The starting design is a 63-residue helical minibinder set against a LuxR family transcriptional regulator from Collinsella.

Starting binder: SEEEEEVQIARNMPVIDEIVAKSKSTAEMIERFREFLRNNPDFSPEVKEILTEFFQELVKERQ

Target, possibly one domain of the full protein: MVEAAEPTSDERLDAFVVTFELTERERDILEALVASHESVQDIAATLFLSRSTLYRHIASINKKTGAVSRVALINFFWSWTPQD

All structures and outcomes here are computed predictions, untested by experiment.

The binder meets the target with its first and third helices. On helix 1, Glu2 and Glu6 form salt bridges with target Arg70, Glu3 hydrogen-bonds to target Ser69, and Ile9 and Met13 rest against target Tyr55. On helix 3, Glu46 and Glu49 pair with target Arg51, while Ile50, Glu53, Phe54 and Glu57 lie along the target stretch from Ser50 to Arg56.

Each variant is made from, and compared with, the best design so far, called the parent.

## Variant 1: E6R and E53L

Binder Glu6 touches target Tyr55 and engages both the backbone and the charge of Arg70, while binder Glu53 lies against target Ser52. Changing them to arginine and leucine leaves predicted binding about the same, and the parent stays.

The binder adopts a different pose, with Arg6 against the like-charged target Arg56 and Leu53 against target Tyr55 and Ala59. Similar outcomes can therefore hide different interfaces.

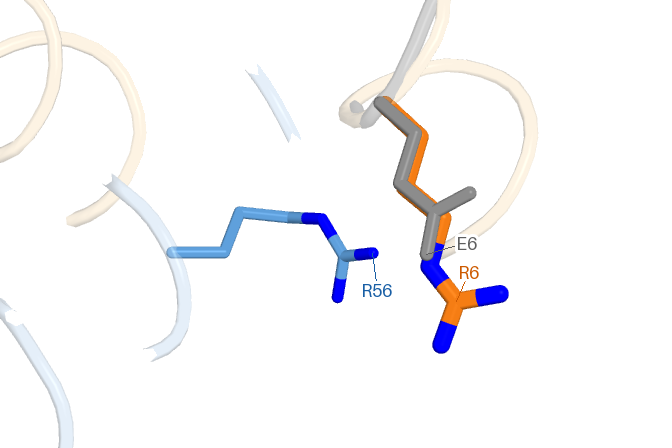
E6R near target Arg56, with the old binder laid onto the new pose, the old side chain gray, the new one orange and the target residue blue. Dashes in these pictures mark polar contacts in a single prediction; the text counts only contacts that most of the models share.

## Variant 2: M13D and I50F

Binder Met13 contacts target Ser52, Tyr55 and Arg56, and binder Ile50 contacts target Arg51, Ser52 and Tyr55. With aspartate and phenylalanine in their places, the variant is predicted to bind worse and is dropped.

No reliable arrangement of the complex emerges. A charge in a nonpolar contact or crowding by the new ring could be responsible, but the two changes cannot be separated.

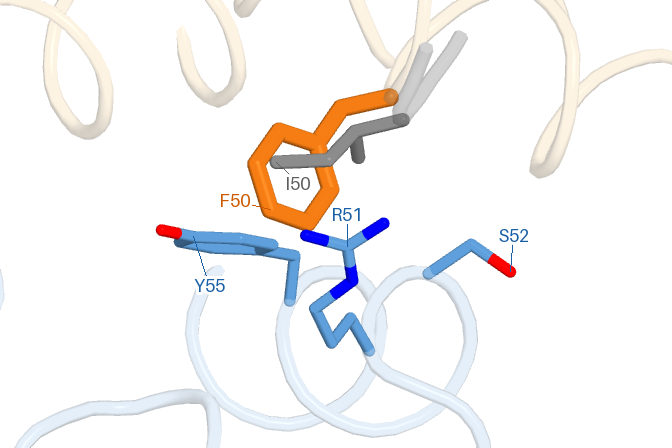
I50F with target Arg51, Ser52 and Tyr55.

## Variant 3: E6F

Phenylalanine replaces binder Glu6, the neighbour of target Tyr55 and polar partner of Arg70. The change is predicted to be tolerated, but offers no clear gain and is not kept.

The ring lies against target Val40, Tyr55, Ile58, Ser69 and Arg70. Binder Glu3 and Val7 gain contacts, while Glu2 loses its salt bridge and Glu57 its hydrogen bond to target Thr53. Broader packing may roughly repay the lost polar interactions.

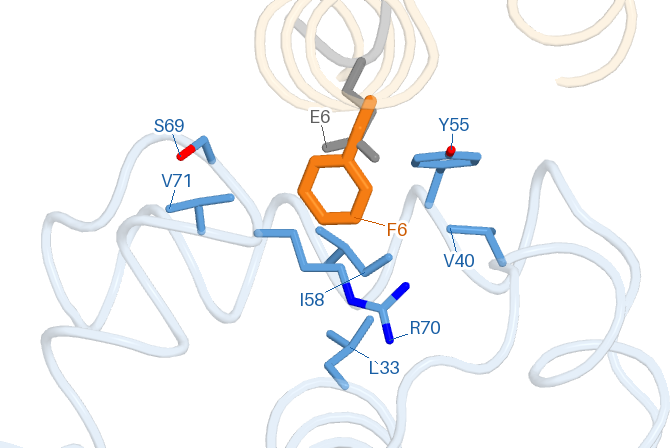
E6F among target Leu33, Val40, Tyr55, Ile58, Ser69, Arg70 and Val71.

## Variant 4: E46S and E49W

Binder Glu46 and Glu49, both salt-bridged to target Arg51, become serine and tryptophan. The modelled interaction gets weaker, so the parent stands.

The binder can no longer be placed with confidence. Removing both acids beside the arginine is a plausible cause, although the bulk of tryptophan could also matter.

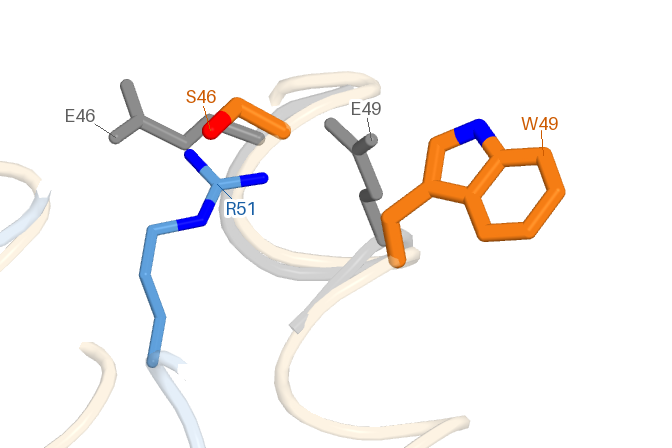
E46S and E49W beside target Arg51.

## Variant 5: E6R

Binder Glu6, which contacts target Tyr55 and Arg70, now becomes arginine on its own. This variant comes out behind in the prediction and is set aside.

Its position on the target is uncertain, perhaps because a positive side chain repels target Arg70. The comparison with variant 1 suggests that E53L compensated there by supporting another pose.

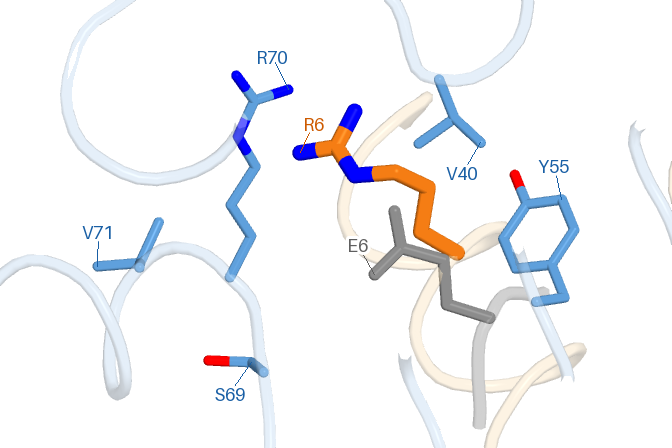
E6R with target Val40, Tyr55, Ser69, Arg70 and Val71.

## Variant 6: M13F

Binder Met13, lying across target Ser52, Tyr55 and Arg56, becomes phenylalanine. The variant is predicted to bind far better and becomes the parent.

Phe13 sits against target Tyr55 and Arg56, and binder Glu53 gains a hydrogen bond to the backbone of target Ser52. A rigid aromatic ring probably suits the flat tyrosine and guanidinium groups better than flexible methionine does.

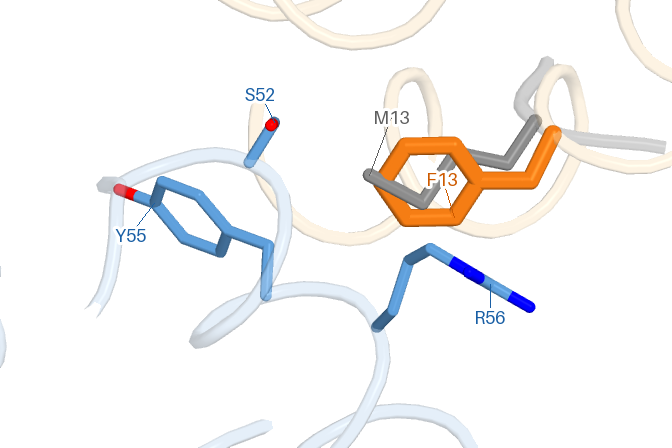
M13F with target Ser52, Tyr55 and Arg56.

## Variant 7: E6A

In this parent, binder Glu6 touches target Tyr55, Ser69 and Arg70 and hydrogen-bonds to the Arg70 backbone. Shortening it to alanine is predicted to be very damaging, and glutamate stays.

Ala6 reaches only target Tyr55. Binder Glu2 also loses its salt bridge to target Arg70, and Glu53 its hydrogen bond to target Ser52. Since phenylalanine was tolerated earlier and arginine alone was not, the site seems to need a sizeable side chain without positive charge.

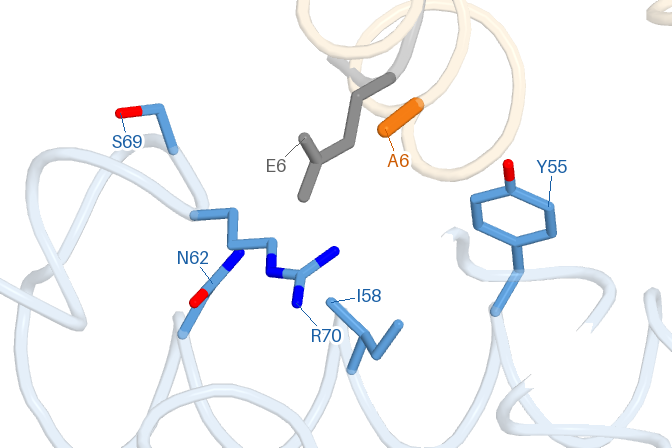
E6A with target Tyr55, Ile58, Asn62, Ser69 and Arg70.

## Variant 8: I30T

Binder Ile30, on helix 2, has no lasting contact with the target. Threonine here makes little difference to predicted binding and is not adopted.

The new residue does not engage the target either, which probably explains the result.

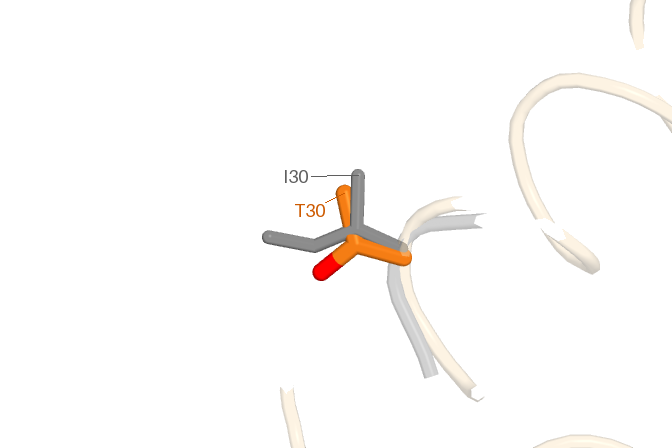
I30T, with no target residue near enough to draw.

## Variant 9: E49S and I50V

Binder Glu49 pairs with target Arg51, and binder Ile50 touches target Arg51, Ser52 and Tyr55. With the smaller serine and valine, the design comes out ahead in the prediction, and both changes are carried forward.

Ser49 hydrogen-bonds to target Arg51, and Val50 keeps the partners isoleucine had. Binder Glu53 gains a salt bridge to target Arg51, though Glu57 loses its bond to target Thr53. Smaller side chains may let the arginine settle more favorably, but neither change can be credited alone.

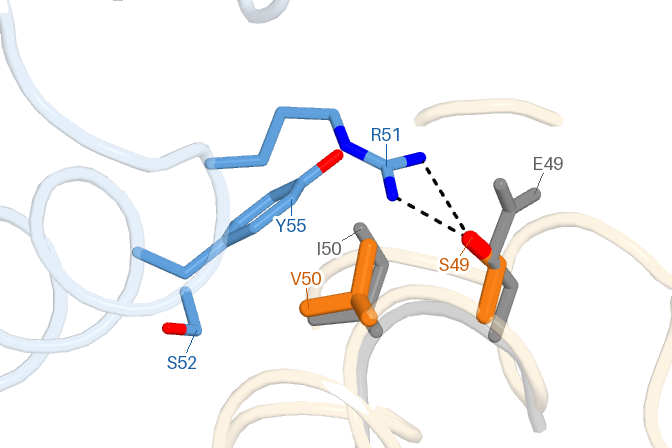
E49S and I50V with target Arg51, Ser52 and Tyr55.

## Variant 10: F13M

Binder Phe13, against target Tyr55 and Arg56, reverts to methionine. The modelled interaction gets much weaker, so phenylalanine is retained.

Methionine touches both residues and target Ser52 as well. As in variant 6, the shape and aromatic character of the contact appear to matter more than its reach.

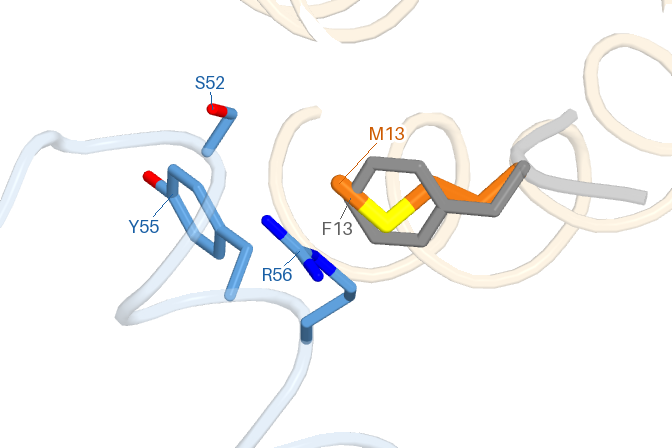
F13M with target Ser52, Tyr55 and Arg56.

## Variant 11: F54D

Binder Phe54 leans on target Arg56. Exchanging the ring for aspartate is predicted to be advantageous, and this variant takes over as parent.

Asp54 touches target Ser52 and forms a salt bridge with Arg56. Binder Asp17 now pairs with the same arginine, and Glu57 regains its bond to target Thr53. The arginine seems best served by a ring at binder position 13 together with acids near its charged tip.

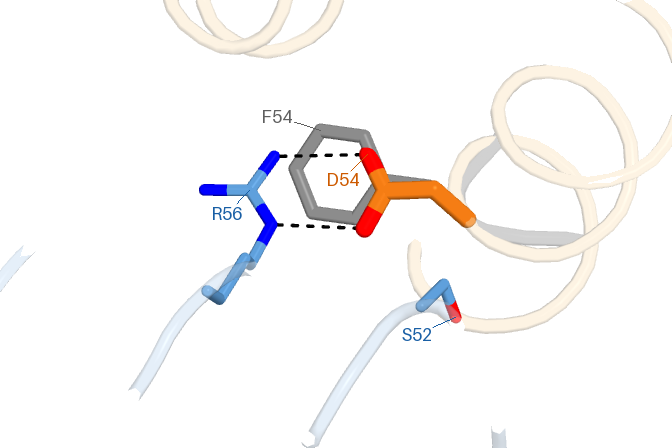
F54D with target Ser52 and Arg56.

## Variant 12: D17W

Tryptophan replaces binder Asp17, newly salt-bridged to target Arg56. The variant is predicted to bind worse and is discarded.

Trp17 only grazes the arginine, and binder Asp54 loses its contact with target Ser52. The large ring apparently offers too little packing to replace the charge pair.

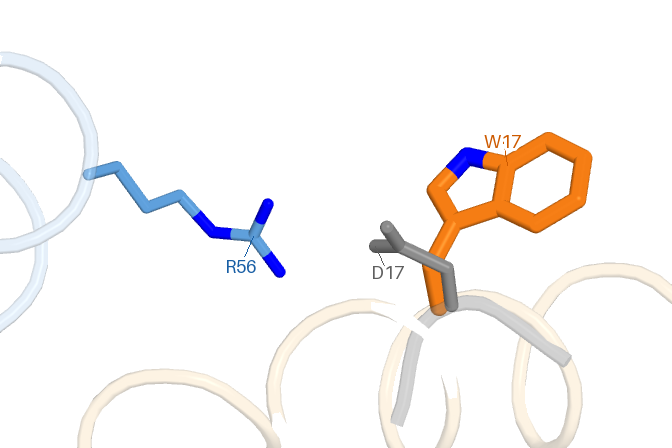
D17W beside target Arg56.

## Variant 13: D54Q

Binder Asp54, which touches target Ser52 and pairs with Arg56, becomes the longer, neutral glutamine. This design falls far behind in the prediction, leaving the parent in place.

Gln54 contacts and hydrogen-bonds to both target residues, but the salt bridge is gone. Neutral hydrogen bonds seem a poor substitute for a compact negative charge here.

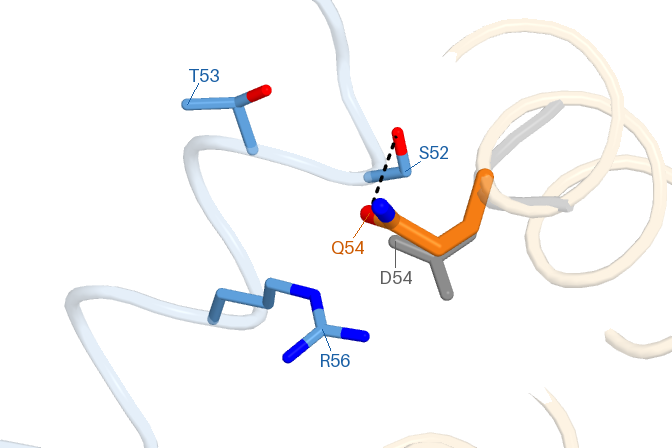
D54Q with target Ser52, Thr53 and Arg56.

## Variant 14: E3V

Binder Glu3 rests against target Ser69 and hydrogen-bonds to it. With valine instead, the modelled interaction is essentially unchanged, and the parent is kept.

Val3 just brushes the serine. The lost bond, near the end of the binder helix, probably contributes little because water can replace it.

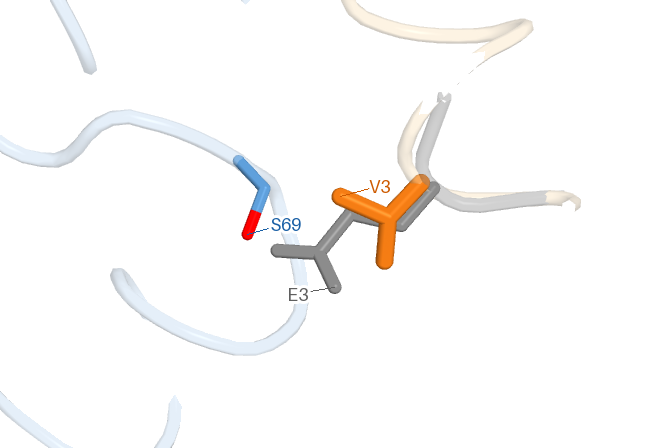
E3V beside target Ser69.

## Variant 15: F13A

Alanine removes the ring that binder Phe13 lays against target Tyr55 and Arg56. The change is predicted to be damaging and is not kept.

Ala13 makes only a backbone hydrogen bond with target Arg56. Alanine and methionine have both fallen short of phenylalanine, which supports a role for the ring itself.

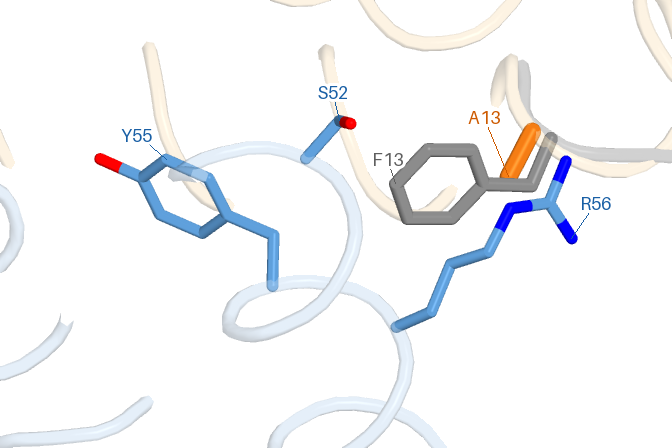
F13A with target Ser52, Tyr55 and Arg56.

## Variant 16: D54Y

Tyrosine takes the place of binder Asp54, the partner of target Ser52 and Arg56. The variant is predicted to bind much worse, so aspartate remains.

Tyr54 lies against target Arg56 without a salt bridge, and binder Glu57 loses its bond to target Thr53. Phenylalanine, glutamine and tyrosine all trail aspartate here, making charge the likeliest explanation, perhaps helped by small size.

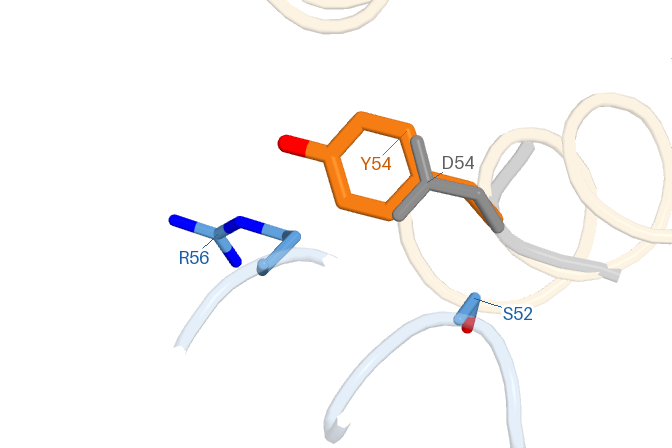
D54Y with target Ser52 and Arg56.

## Variant 17: K48R

Binder Lys48 is on helix 3 but makes no persistent contact with the target. Arginine comes out level in the prediction and is not carried forward.

Arg48 also stays off the interface, although binder Asp54 gains some packing against target Arg56. Preserving the charge at such a position would be expected to matter little.

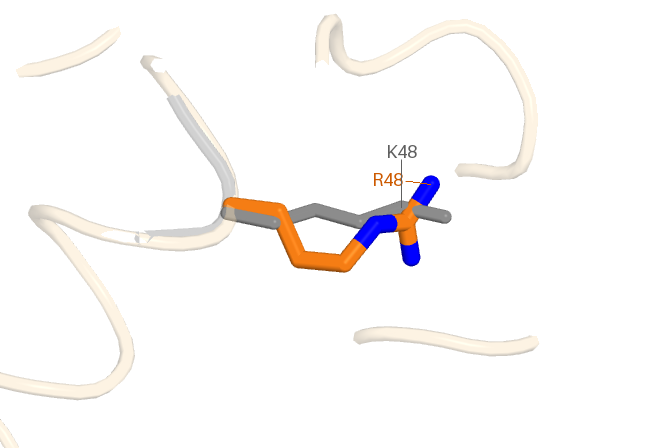
K48R, with no target residue close enough to show.

## Variant 18: I9E and L58M

Binder Ile9 rests on target Tyr55, while binder Leu58 only skims target Arg56. When they become glutamate and methionine, the modelled interaction gets far weaker, and neither change is kept.

The prediction gives no dependable placement of the binder. Putting a charge into the nonpolar contact with target Tyr55 is the more likely cause, but a contribution from L58M cannot be excluded.

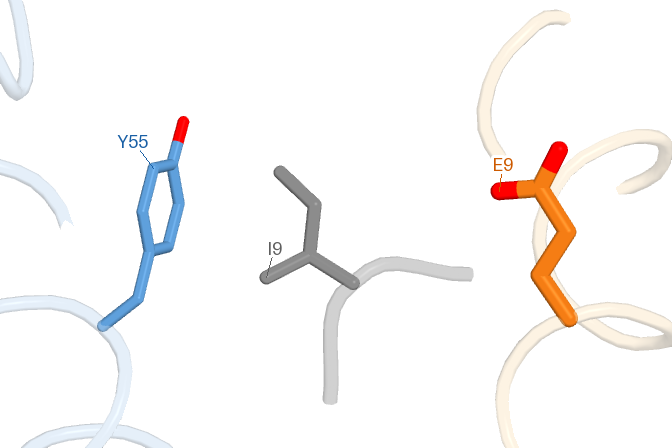
I9E beside target Tyr55, with the variant laid onto the earlier design's pose.

## The final design

The best design is variant 11, which carries M13F, E49S, I50V and F54D. It is predicted to bind far better than the starting design, and its interface is modelled with confidence.

Final binder: SEEEEEVQIARNFPVIDEIVAKSKSTAEMIERFREFLRNNPDFSPEVKSVLTEDFQELVKERQ

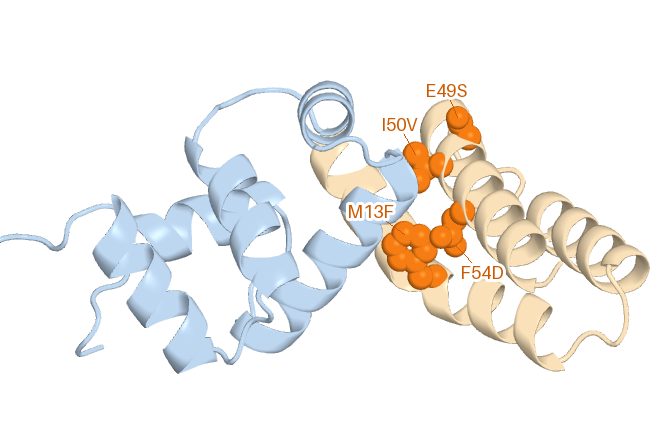
The whole final complex, with the target pale blue, the binder pale orange and the side chains that differ from the start as orange spheres.

The predictions favor a binder that covers target Tyr55 with nonpolar side chains and meets the nearby arginines with acids. The clearest preferences are phenylalanine at binder position 13, against target Tyr55 and Arg56, and aspartates at positions 54 and 17, paired with Arg56. Binder Ile9 and Val50 add to the cover over the tyrosine, though neither position was changed alone.

Around target Arg51, the favored arrangement combines binder Glu46 and Glu53 with the small Ser49 and Val50, while binder Glu57 hydrogen-bonds to target Ser50, Ser52 and Thr53. Near target Arg70, binder position 6 does best with a substantial side chain: glutamate serves, and phenylalanine matched it in the starting design. Binder positions 3, 30 and 48 each tolerated the change tried.

The predictions argue against removing the ring at binder position 13, replacing the acids at 17 or 54 with larger neutral residues, and putting alanine or, on its own, arginine at 6. Less certainly, since the evidence comes from paired changes, they also disfavor acids at binder positions 9 and 13, and the loss of both acids at 46 and 49.